User: What surface does this nanobody cover on its target, a HAD family hydrolase from Planctomycetota?

The target, possibly a single domain: MNIAFDIDDTITRHPVFFALVSQALVQAGHRVLILTFRDEHYRETTEADLHTWGITYDQLICWSMETCDLADIDTWKAEECRRHGVDVFFEDDPDVLARVDAATVCFMPFGSVSKSQKWNLTTARR

The starting nanobody: DVQLQASGGGSVQAGGSLRLSCVASQNISLFIVMGWYRQVPGSQRERVALIAGDKISYAGSVEGRFTISRDNAKNSIYLQMNNLKPEDSAVYYCRAIQDKQYWGQGTQVTVSS

The predicted pose of the binder on its target:
Amino acid sequence: MNIAFDIDDTITRHPVFFALVSQALVQAGHRVLILTFRDEHYRETTEADLHTWGITYDQLICWSMETCDLADIDTWKAEECRRHGVDVFFEDDPDVLARVDAATVCFMPFGSVSKSQKWNLTTARR
Amino acid sequence: DVQLQASGGGSVQAGGSLRLSCVASQNISLFIVMGWYRQVPGSQRERVALIAGDKISYAGSVEGRFTISRDNAKNSIYLQMNNLKPEDSAVYYCRAIQDKQYWGQGTQVTVSS
């Protein structure tokens, strides 16, 4: 299967969990994709963060101010899911998930390892 | 963490004008994209106008009537709304994208016929 993870407010809220899951999925012969609005200009920094968190992945897909059409920003992650045949997508933003094809199984994580951050179902849904 | 504060909503008659403002708590030159969305009850938020560097994109329904602008010195974006129509009535939200997405609280715009 092809499994995609968002970074910010997905991996970053639960880095130990996504490290374990990403490693288990790759060991089981699945593909792990990272799909992020972090711009292509920061690819090296993004890859360093993923390695620090222990994320195992096959491909990093970044938004690019140079190559991506601004008019497509709202549908870009959904179209990348279609383009890459994503079967399962972990994403915290309900507006992104609302545009993903119905055949893709979507998971929206809640909670955080930060005890000071109060999760808010309305904020996570917007 | 980035906070966005939208203001400038209100009630106007059809054909009137309003100017919305959105102030960011951080330097907006670091955002990839900023813009305005609107929502009526029971619908998804729809894109109104986006600004990214020197690039601007408008929804077809507002092009020619609305103008988005940015003032980096004030950490603000604006939406000048001219020739308002009742179908422009909605809650307007500002949005910013950097490493993740940020949304402001909405400001209500009501256009009466």
């Amino acid at each position: 299967m092809n499994i995609a993870f968002d970074i910010d407010d997905t991996i970053t809220r639960h880095p130990v969990f996504f490290a374990l899951v990403s490693q288990a999925l790759v060991q089981a012969g699945h593909r792990v994709l990272i799909l992020t609005f972090r711009d292509e200009h920061y690819r090296e920094t993004t890859e360093a963060d993923l390695h620090t968190w222990g994320i195992t992945y096959d491909q990093l897909i970044c938004w690019s101010m140079e190559t991506c059409d601004l008019a497509d920003i709202d549908t870009w992650k959904a179209e990348e899911c279609r383009r890459h045949g994503v079967d399962v997508f972990f994403e915290d933003d309900p507006d992104v998930l609302a545009r993903v094809d119905a055949a893709t199984v979507c998971f929206m994580p809640f909670g955080s390892v930060s005890k000071s951050q109060k999760w808010n179902l309305t904020t996570a849904r917007r | 963490d980035v906070q966005l504060q939208a203001s400038g909503g209100g009630s106007v008659q059809a054909g009137g004008s309003l100017r919305l403002s959105c102030v960011a708590s951080q330097n907006i030159s670091l955002f990839i994209v900023m813009g305005w969305y609107r929502q009526v009850p029971g619908s998804q938020r729809e894109r109104v106008a986006l600004i990214a560097g020197d690039k601007i994109s408008y929804a077809g329904s507002v092009e020619g009537r609305f103008t988005i602008s940015r003032d980096n010195a004030k950490n603000s974006i604006y939406l000048q709304m001219n020739n308002l129509k009742p179908e422009d009535s909605a809650v307007y939200y500002c949005r910013a994208i950097q490493d993740k997405q940020y949304w402001g609280q909405g400001t209500q715009v009501t256009v009466s016929s």

Advisor: It covers a hydrophobic patch formed by target Phe37, Met65, Leu70 and Ile73, bordered by aspartates including Asp8, Asp9, Asp74 and Asp93. Numbering is sequential along each chain, not an antibody scheme. All structures and binding effects here are computed, not measured.

User: What does the first trial, p.Gln101Ile, do? In CDR3, Gln101 rests on target Phe37 and hydrogen-bonds to Asp93.

Advisor: The modelled interaction gets much stronger, making this the current lead. Ile101 gives up the hydrogen bond but stays on Phe37, whose aromatic ring probably prefers a nonpolar neighbour.

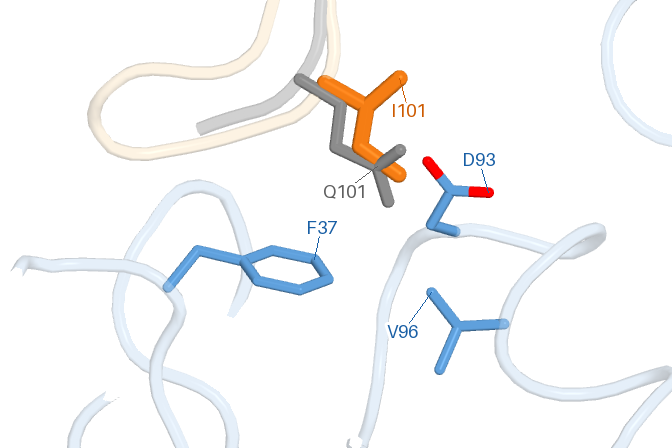
The p.Gln101Ile swap near Phe37, Asp93 and Val96, with the old side chain gray, the new one orange and target residues blue. The close-ups each come from a single predicted structure, whose polar contacts are dashed; the text follows the consensus of the predictions, so the two can differ.

User: And p.Ser57Asp + p.Gln98Trp? Ser57 in CDR2 lies against target Leu70, while Gln98 in CDR3 grazes Phe37 and Arg38.

Advisor: The pair is predicted to strengthen binding, and both swaps carry forward. Asp57 reaches target Ala71 as well as Leu70, while Trp98 remains peripheral. The added contact may help, but neither swap is isolated.

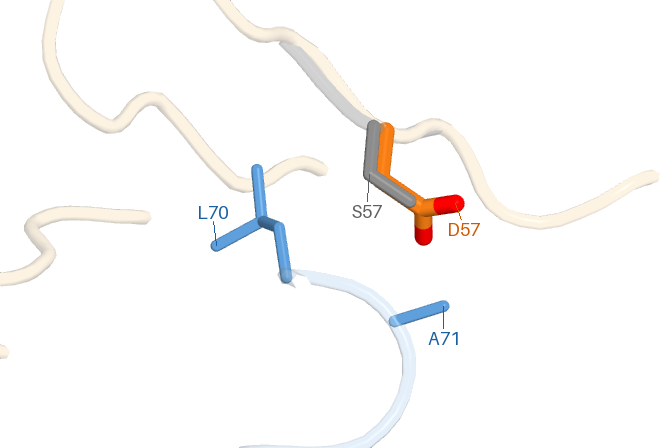
The p.Ser57Asp swap beside target Leu70 and Ala71.

User: What about p.Leu50Phe + p.Asp57Asn? Both CDR2 residues touch target Leu70, and Asp57 also meets Ala71.

Advisor: This scores far below the current lead. Phe50 adds target Ile73, but Asn57 only brushes Ala71. The binder's framework Arg47 loses its bonds to target Asp74 and the Ala71 backbone, possibly outweighing the extra packing.

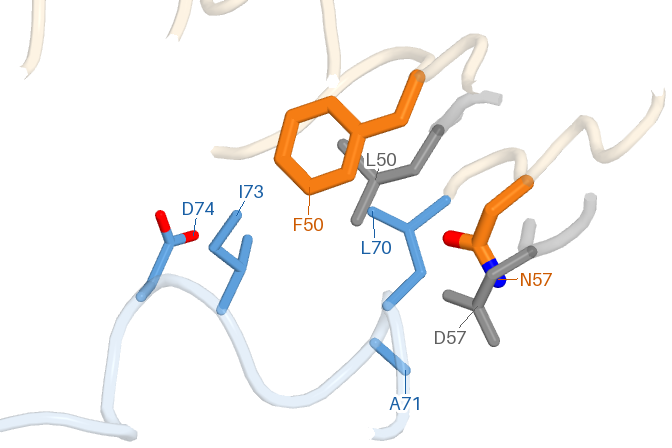
The p.Leu50Phe + p.Asp57Asn swaps near target Leu70, Ala71, Ile73 and Asp74.

User: How does p.Asp99Gly fare? Asp99 in CDR3 sits against target Asp8, like charge against like.

Advisor: Predicted binding is essentially unchanged, so the lead stands. Glycine removes the repulsion but also the packing, and binder Arg47 loses its salt bridge to target Asp74. These effects may cancel.

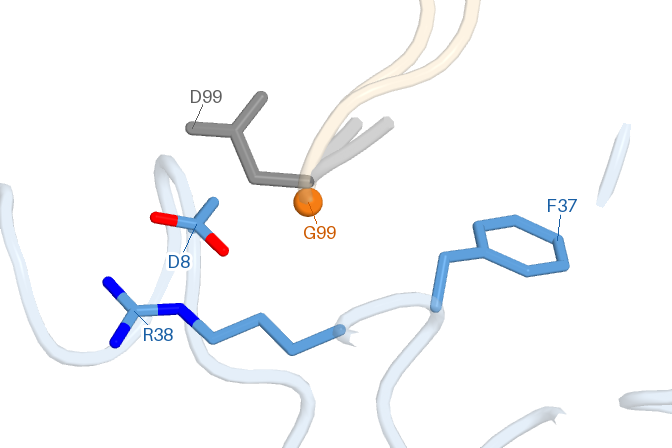
The p.Asp99Gly swap near target Asp8, Phe37 and Arg38.

User: And p.Ile32Leu + p.Asp57Asn? Ile32 in CDR1 nestles against target Phe37, Trp63 and Met65; Asp57 touches Leu70 and Ala71.

Advisor: The modelled interaction weakens. Leu32 keeps only Met65, and Asn57 hardly reaches either partner. Both sites loosen, so either could be responsible.

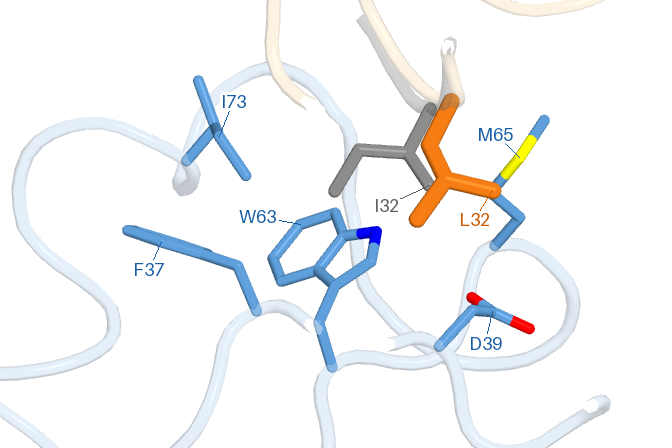
The p.Ile32Leu swap near target Phe37, Trp63 and Met65.

User: What happens with p.Val33Met + p.Ala52Phe + p.Asp99Lys? Val33 in CDR1 contacts target Leu70 and Ile73, Ala52 in CDR2 contacts Leu70, and Asp99 adjoins Asp8.

Advisor: Together they are predicted to weaken binding sharply. Met33 loses Ile73, Phe52 finds no new partner, and Lys99 meets Asp8 but also the positive target Arg38. Crowding and repulsion are both plausible.

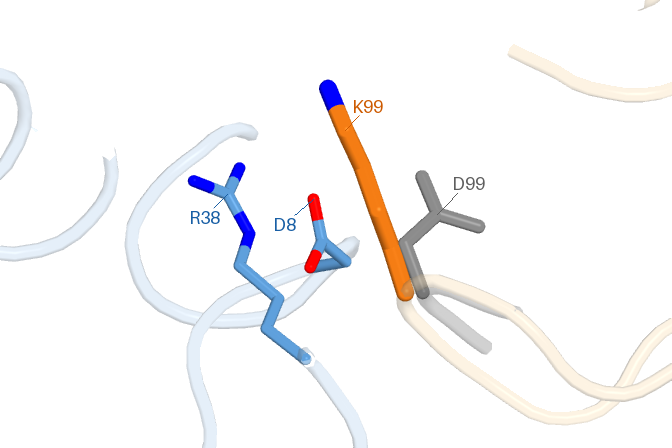
The p.Asp99Lys swap near target Asp8 and Arg38.

User: What about p.Val33Leu alone, where valine meets target Leu70 and Ile73?

Advisor: It scores far below the current lead. Leu33 keeps both partners, but binder Ile32 loses target Phe37 and Trp63. One extra carbon seems enough to disturb the neighbouring fit.

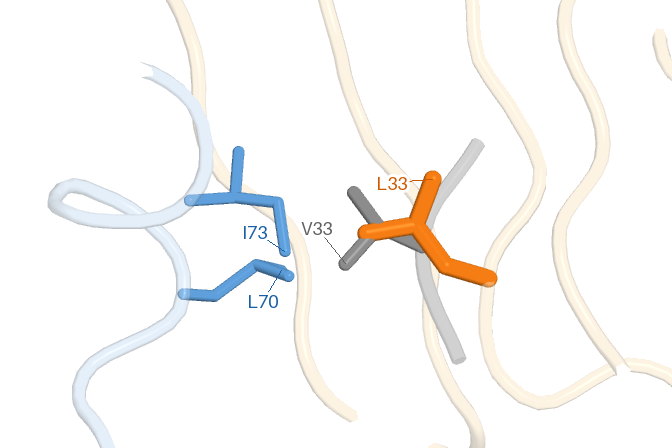
The p.Val33Leu swap against target Leu70 and Ile73.

User: And p.Ile32Trp + p.Val33Phe? Ile32 touches target Phe37, Trp63 and Met65, and Val33 touches Leu70 and Ile73.

Advisor: The modelled interaction gets much weaker. The rings keep those partners except Phe37, but binder Ile97 loses target Phe37 and Ile73. Their bulk probably holds CDR3 off the patch.

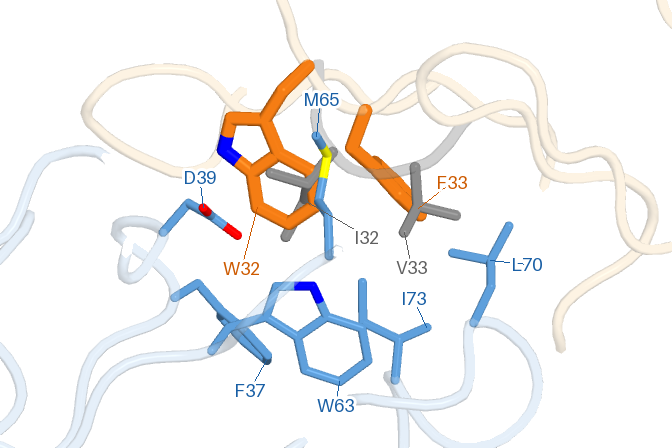
The p.Ile32Trp + p.Val33Phe swaps near target Phe37, Trp63, Met65, Leu70 and Ile73.

User: How about p.Ile32Val + p.Ala52Pro, with Ile32 on those same target residues and Ala52 on Leu70?

Advisor: Predicted binding weakens greatly. The nanobody shifts, Val32 retains only Met65, and although Pro52 touches Met65 and Leu70, binder Asp57 leaves Leu70. Valine may be too short, or proline may distort CDR2.

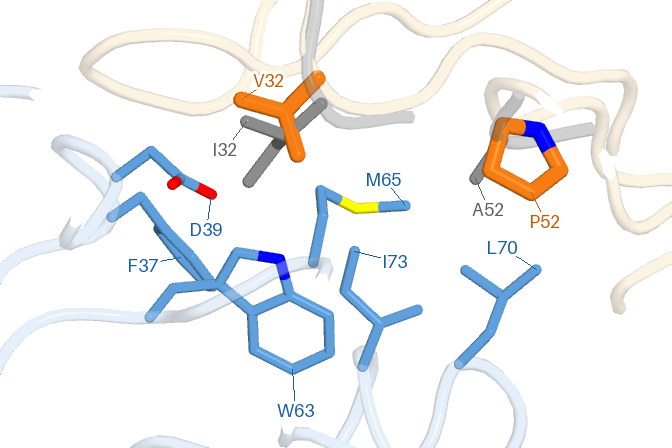
The p.Ile32Val + p.Ala52Pro swaps near target Phe37, Trp63, Met65 and Leu70.

User: What of p.Phe31Met + p.Ile56Thr + p.Ile101Glu? Phe31 in CDR1 grazes target Met65, Ile56 in CDR2 grazes Leu70, and Ile101 rests on Phe37.

Advisor: The trio scores far below the current lead, and the nanobody repositions. Met31 settles on Met65, while Thr56 stays marginal. Glu101 keeps Phe37 and forms a salt bridge with target Lys77, but approaches Asp6 and Asp8, where repulsion is a likely cost.

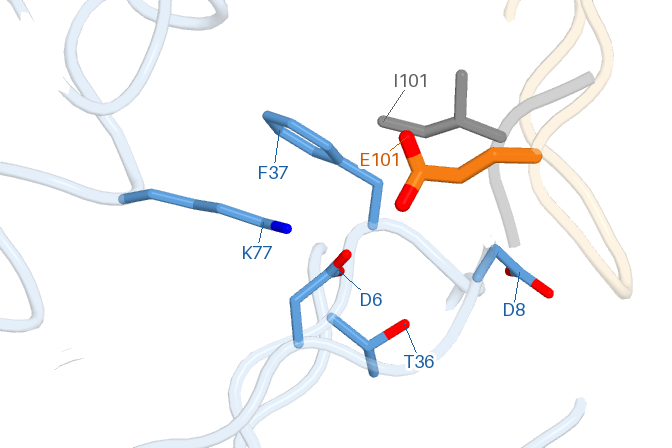
The p.Ile101Glu swap near target Asp6, Asp8, Phe37 and Lys77, with the old binder overlaid on the new pose.

User: And p.Leu50Phe by itself, replacing the leucine against target Leu70?

Advisor: It is predicted to weaken binding. Phe50 again adds Ile73, but binder Arg47 loses its salt bridge and Tyr37 its packing with target Asp74, suggesting the ring unsettles that anchor. The earlier, steeper drop suggests Asn57 adds a cost.

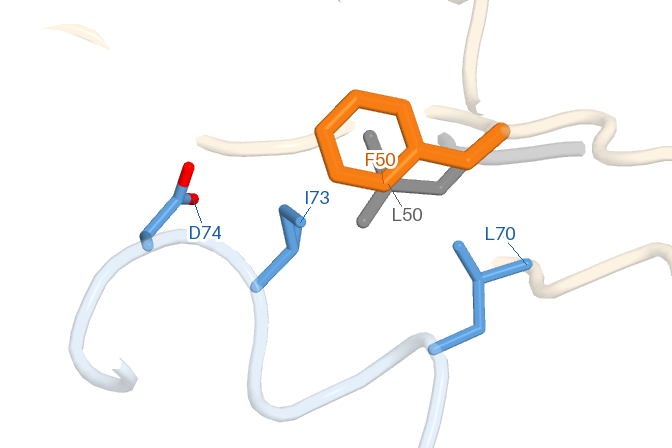
The p.Leu50Phe swap near target Leu70, Ile73 and Asp74.

User: What about p.Lys55Arg + p.Ile56Thr? In CDR2, Lys55 skims target Met65, Glu66, Cys68 and Leu70, and Ile56 skims Leu70.

Advisor: The modelled interaction gets stronger, and this becomes the current lead. Arg55 hydrogen-bonds to the Met65 backbone and lies against Leu70, while Thr56 stays marginal. Arginine's reach and hydrogen-bond donors offer a likely explanation, though the swaps come together.

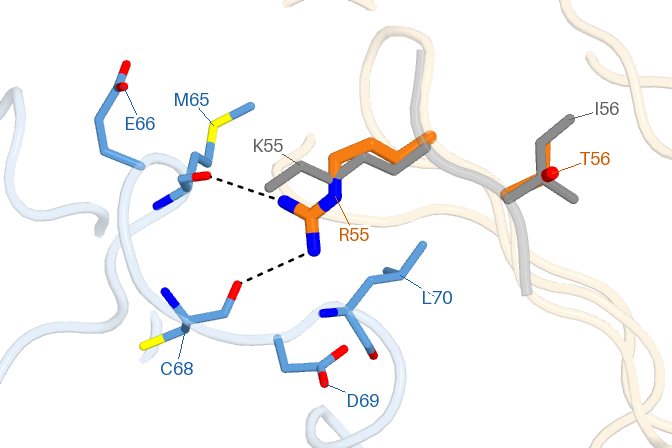
The p.Lys55Arg + p.Ile56Thr swaps near target Met65, Glu66, Cys68 and Leu70.

User: And p.Leu50Ala + p.Arg55Asp + p.Asp99Tyr? Leu50 and Arg55 touch target Leu70, Arg55 bonds to Met65, and Asp99 adjoins Asp8.

Advisor: This scores below the current lead. Ala50 still touches Leu70 and Tyr99 leans on target Arg38, but Asp55 cannot donate the hydrogen bond to Met65. That loss may contribute.

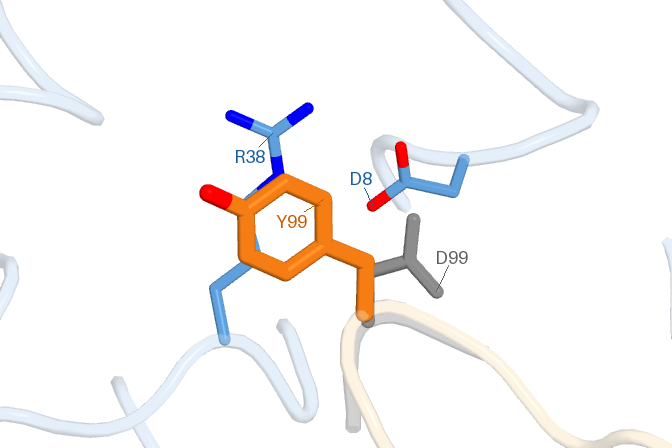
The p.Asp99Tyr swap near target Asp8 and Arg38.

User: How does p.Ile32Tyr + p.Ile101Arg fare? Ile32 now contacts target Phe37, Asp39, Trp63 and Met65; Ile101 contacts Phe37.

Advisor: A large weakening of binding is predicted. Tyr32 hydrogen-bonds to target Tyr42 and Arg101 forms a salt bridge with Asp93, but the nanobody shifts and position 32 loses Phe37 and Trp63. The polar gains apparently cannot replace that fit.

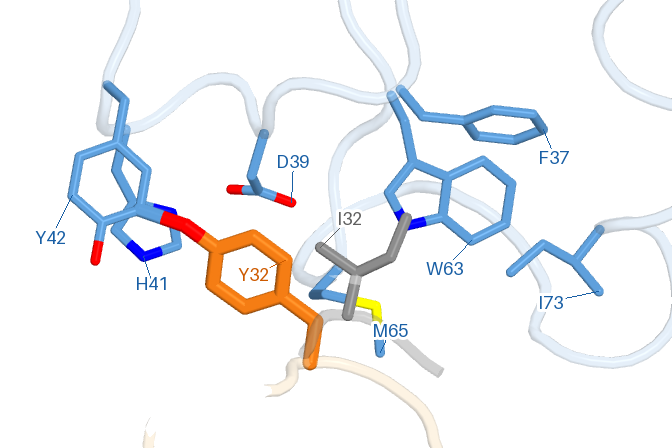
The p.Ile32Tyr swap near target Phe37, Asp39, Tyr42, Trp63 and Met65.

User: And p.Ile32Ala + p.Ile101Asn, replacing the same isoleucines, both against target Phe37?

Advisor: The modelled interaction gets weaker. Ala32 has no lasting contact, and Asn101 trades Phe37 for a hydrogen bond to target Asp93. Lost nonpolar packing is the likely cost.

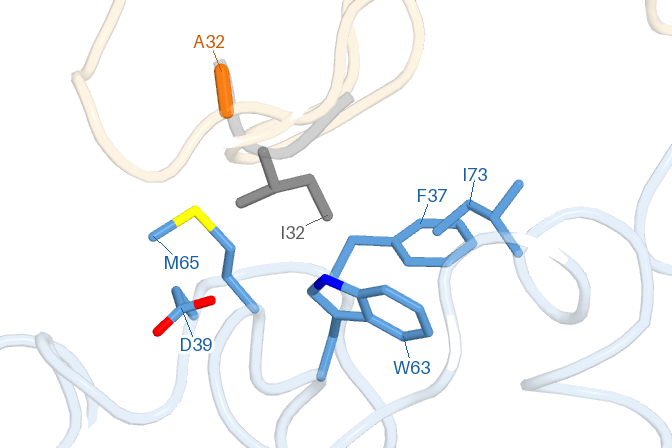
The p.Ile32Ala swap near target Phe37, Asp39, Trp63 and Met65.

User: What about p.Ala52Trp + p.Thr56Glu? Ala52 sits against target Leu70, which Thr56 just brushes.

Advisor: It scores far below the current lead. No reliable binding arrangement emerges, so contacts cannot explain the drop. Tryptophan may simply not fit.

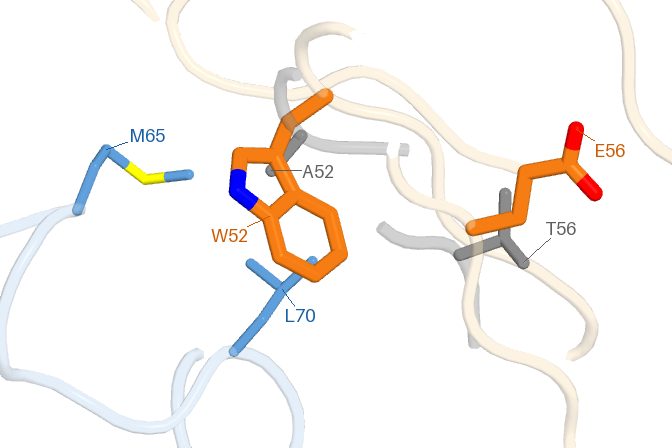
The p.Ala52Trp + p.Thr56Glu swaps near target Met65 and Leu70.

User: And p.Ala52Ser + p.Trp98Lys + p.Asp99Gly? Ala52 touches target Leu70, Trp98 skims Phe37, Arg38 and Asp39, and Asp99 adjoins Asp8.

Advisor: These are predicted to strengthen binding, and all carry forward. Ser52 keeps Leu70, Lys98 has no lasting contact, and Gly99 removes the repulsion with Asp8. A more positive CDR3 may suit this acidic surface, but glycine alone made little difference earlier, and the contacts do not settle the cause.

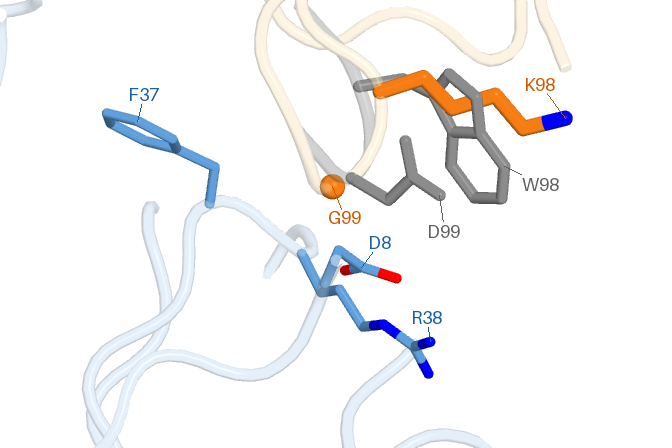
The p.Trp98Lys + p.Asp99Gly swaps near target Asp8, Phe37 and Arg38.

User: Which design comes out best overall?

Advisor: That last one, which scores far above the start and has a confidently predicted interface. Relative to the start, it carries p.Ala52Ser + p.Lys55Arg + p.Ile56Thr + p.Ser57Asp + p.Gln98Lys + p.Asp99Gly + p.Gln101Ile.

Its sequence: DVQLQASGGGSVQAGGSLRLSCVASQNISLFIVMGWYRQVPGSQRERVALISGDRTDYAGSVEGRFTISRDNAKNSIYLQMNNLKPEDSAVYYCRAIKGKIYWGQGTQVTVSS

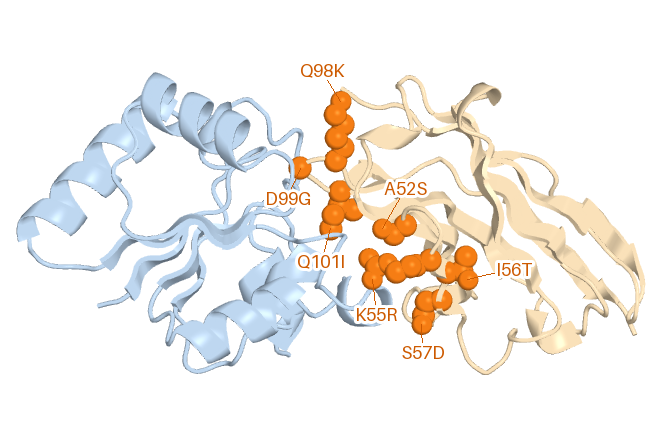
The final complex, with the target pale blue, the binder pale orange and changed side chains as orange spheres.

User: So what does this target want from a binder?

Advisor: The predictions favor closely fitted aliphatic side chains on the hydrophobic patch: binder Ile32, Ile97 and Ile101 around target Phe37, with Val33 and Leu50 against Leu70. Binder position 52 does best small.

Around that core, they favor keeping binder Tyr37, Arg47 and Arg95 on target Asp74, Lys100 on Asp9, Arg55 bonded to the Met65 and Cys68 backbone, and Asp57 beside Leu70 and Ala71.

They disfavor larger residues at binder positions 33 and 50. Designs that replace Ile32, put rings at 52 or make 101 polar or charged also fare poorly, though always alongside other swaps. A new hydrogen bond or salt bridge is not expected to pay when it comes with a disturbed core.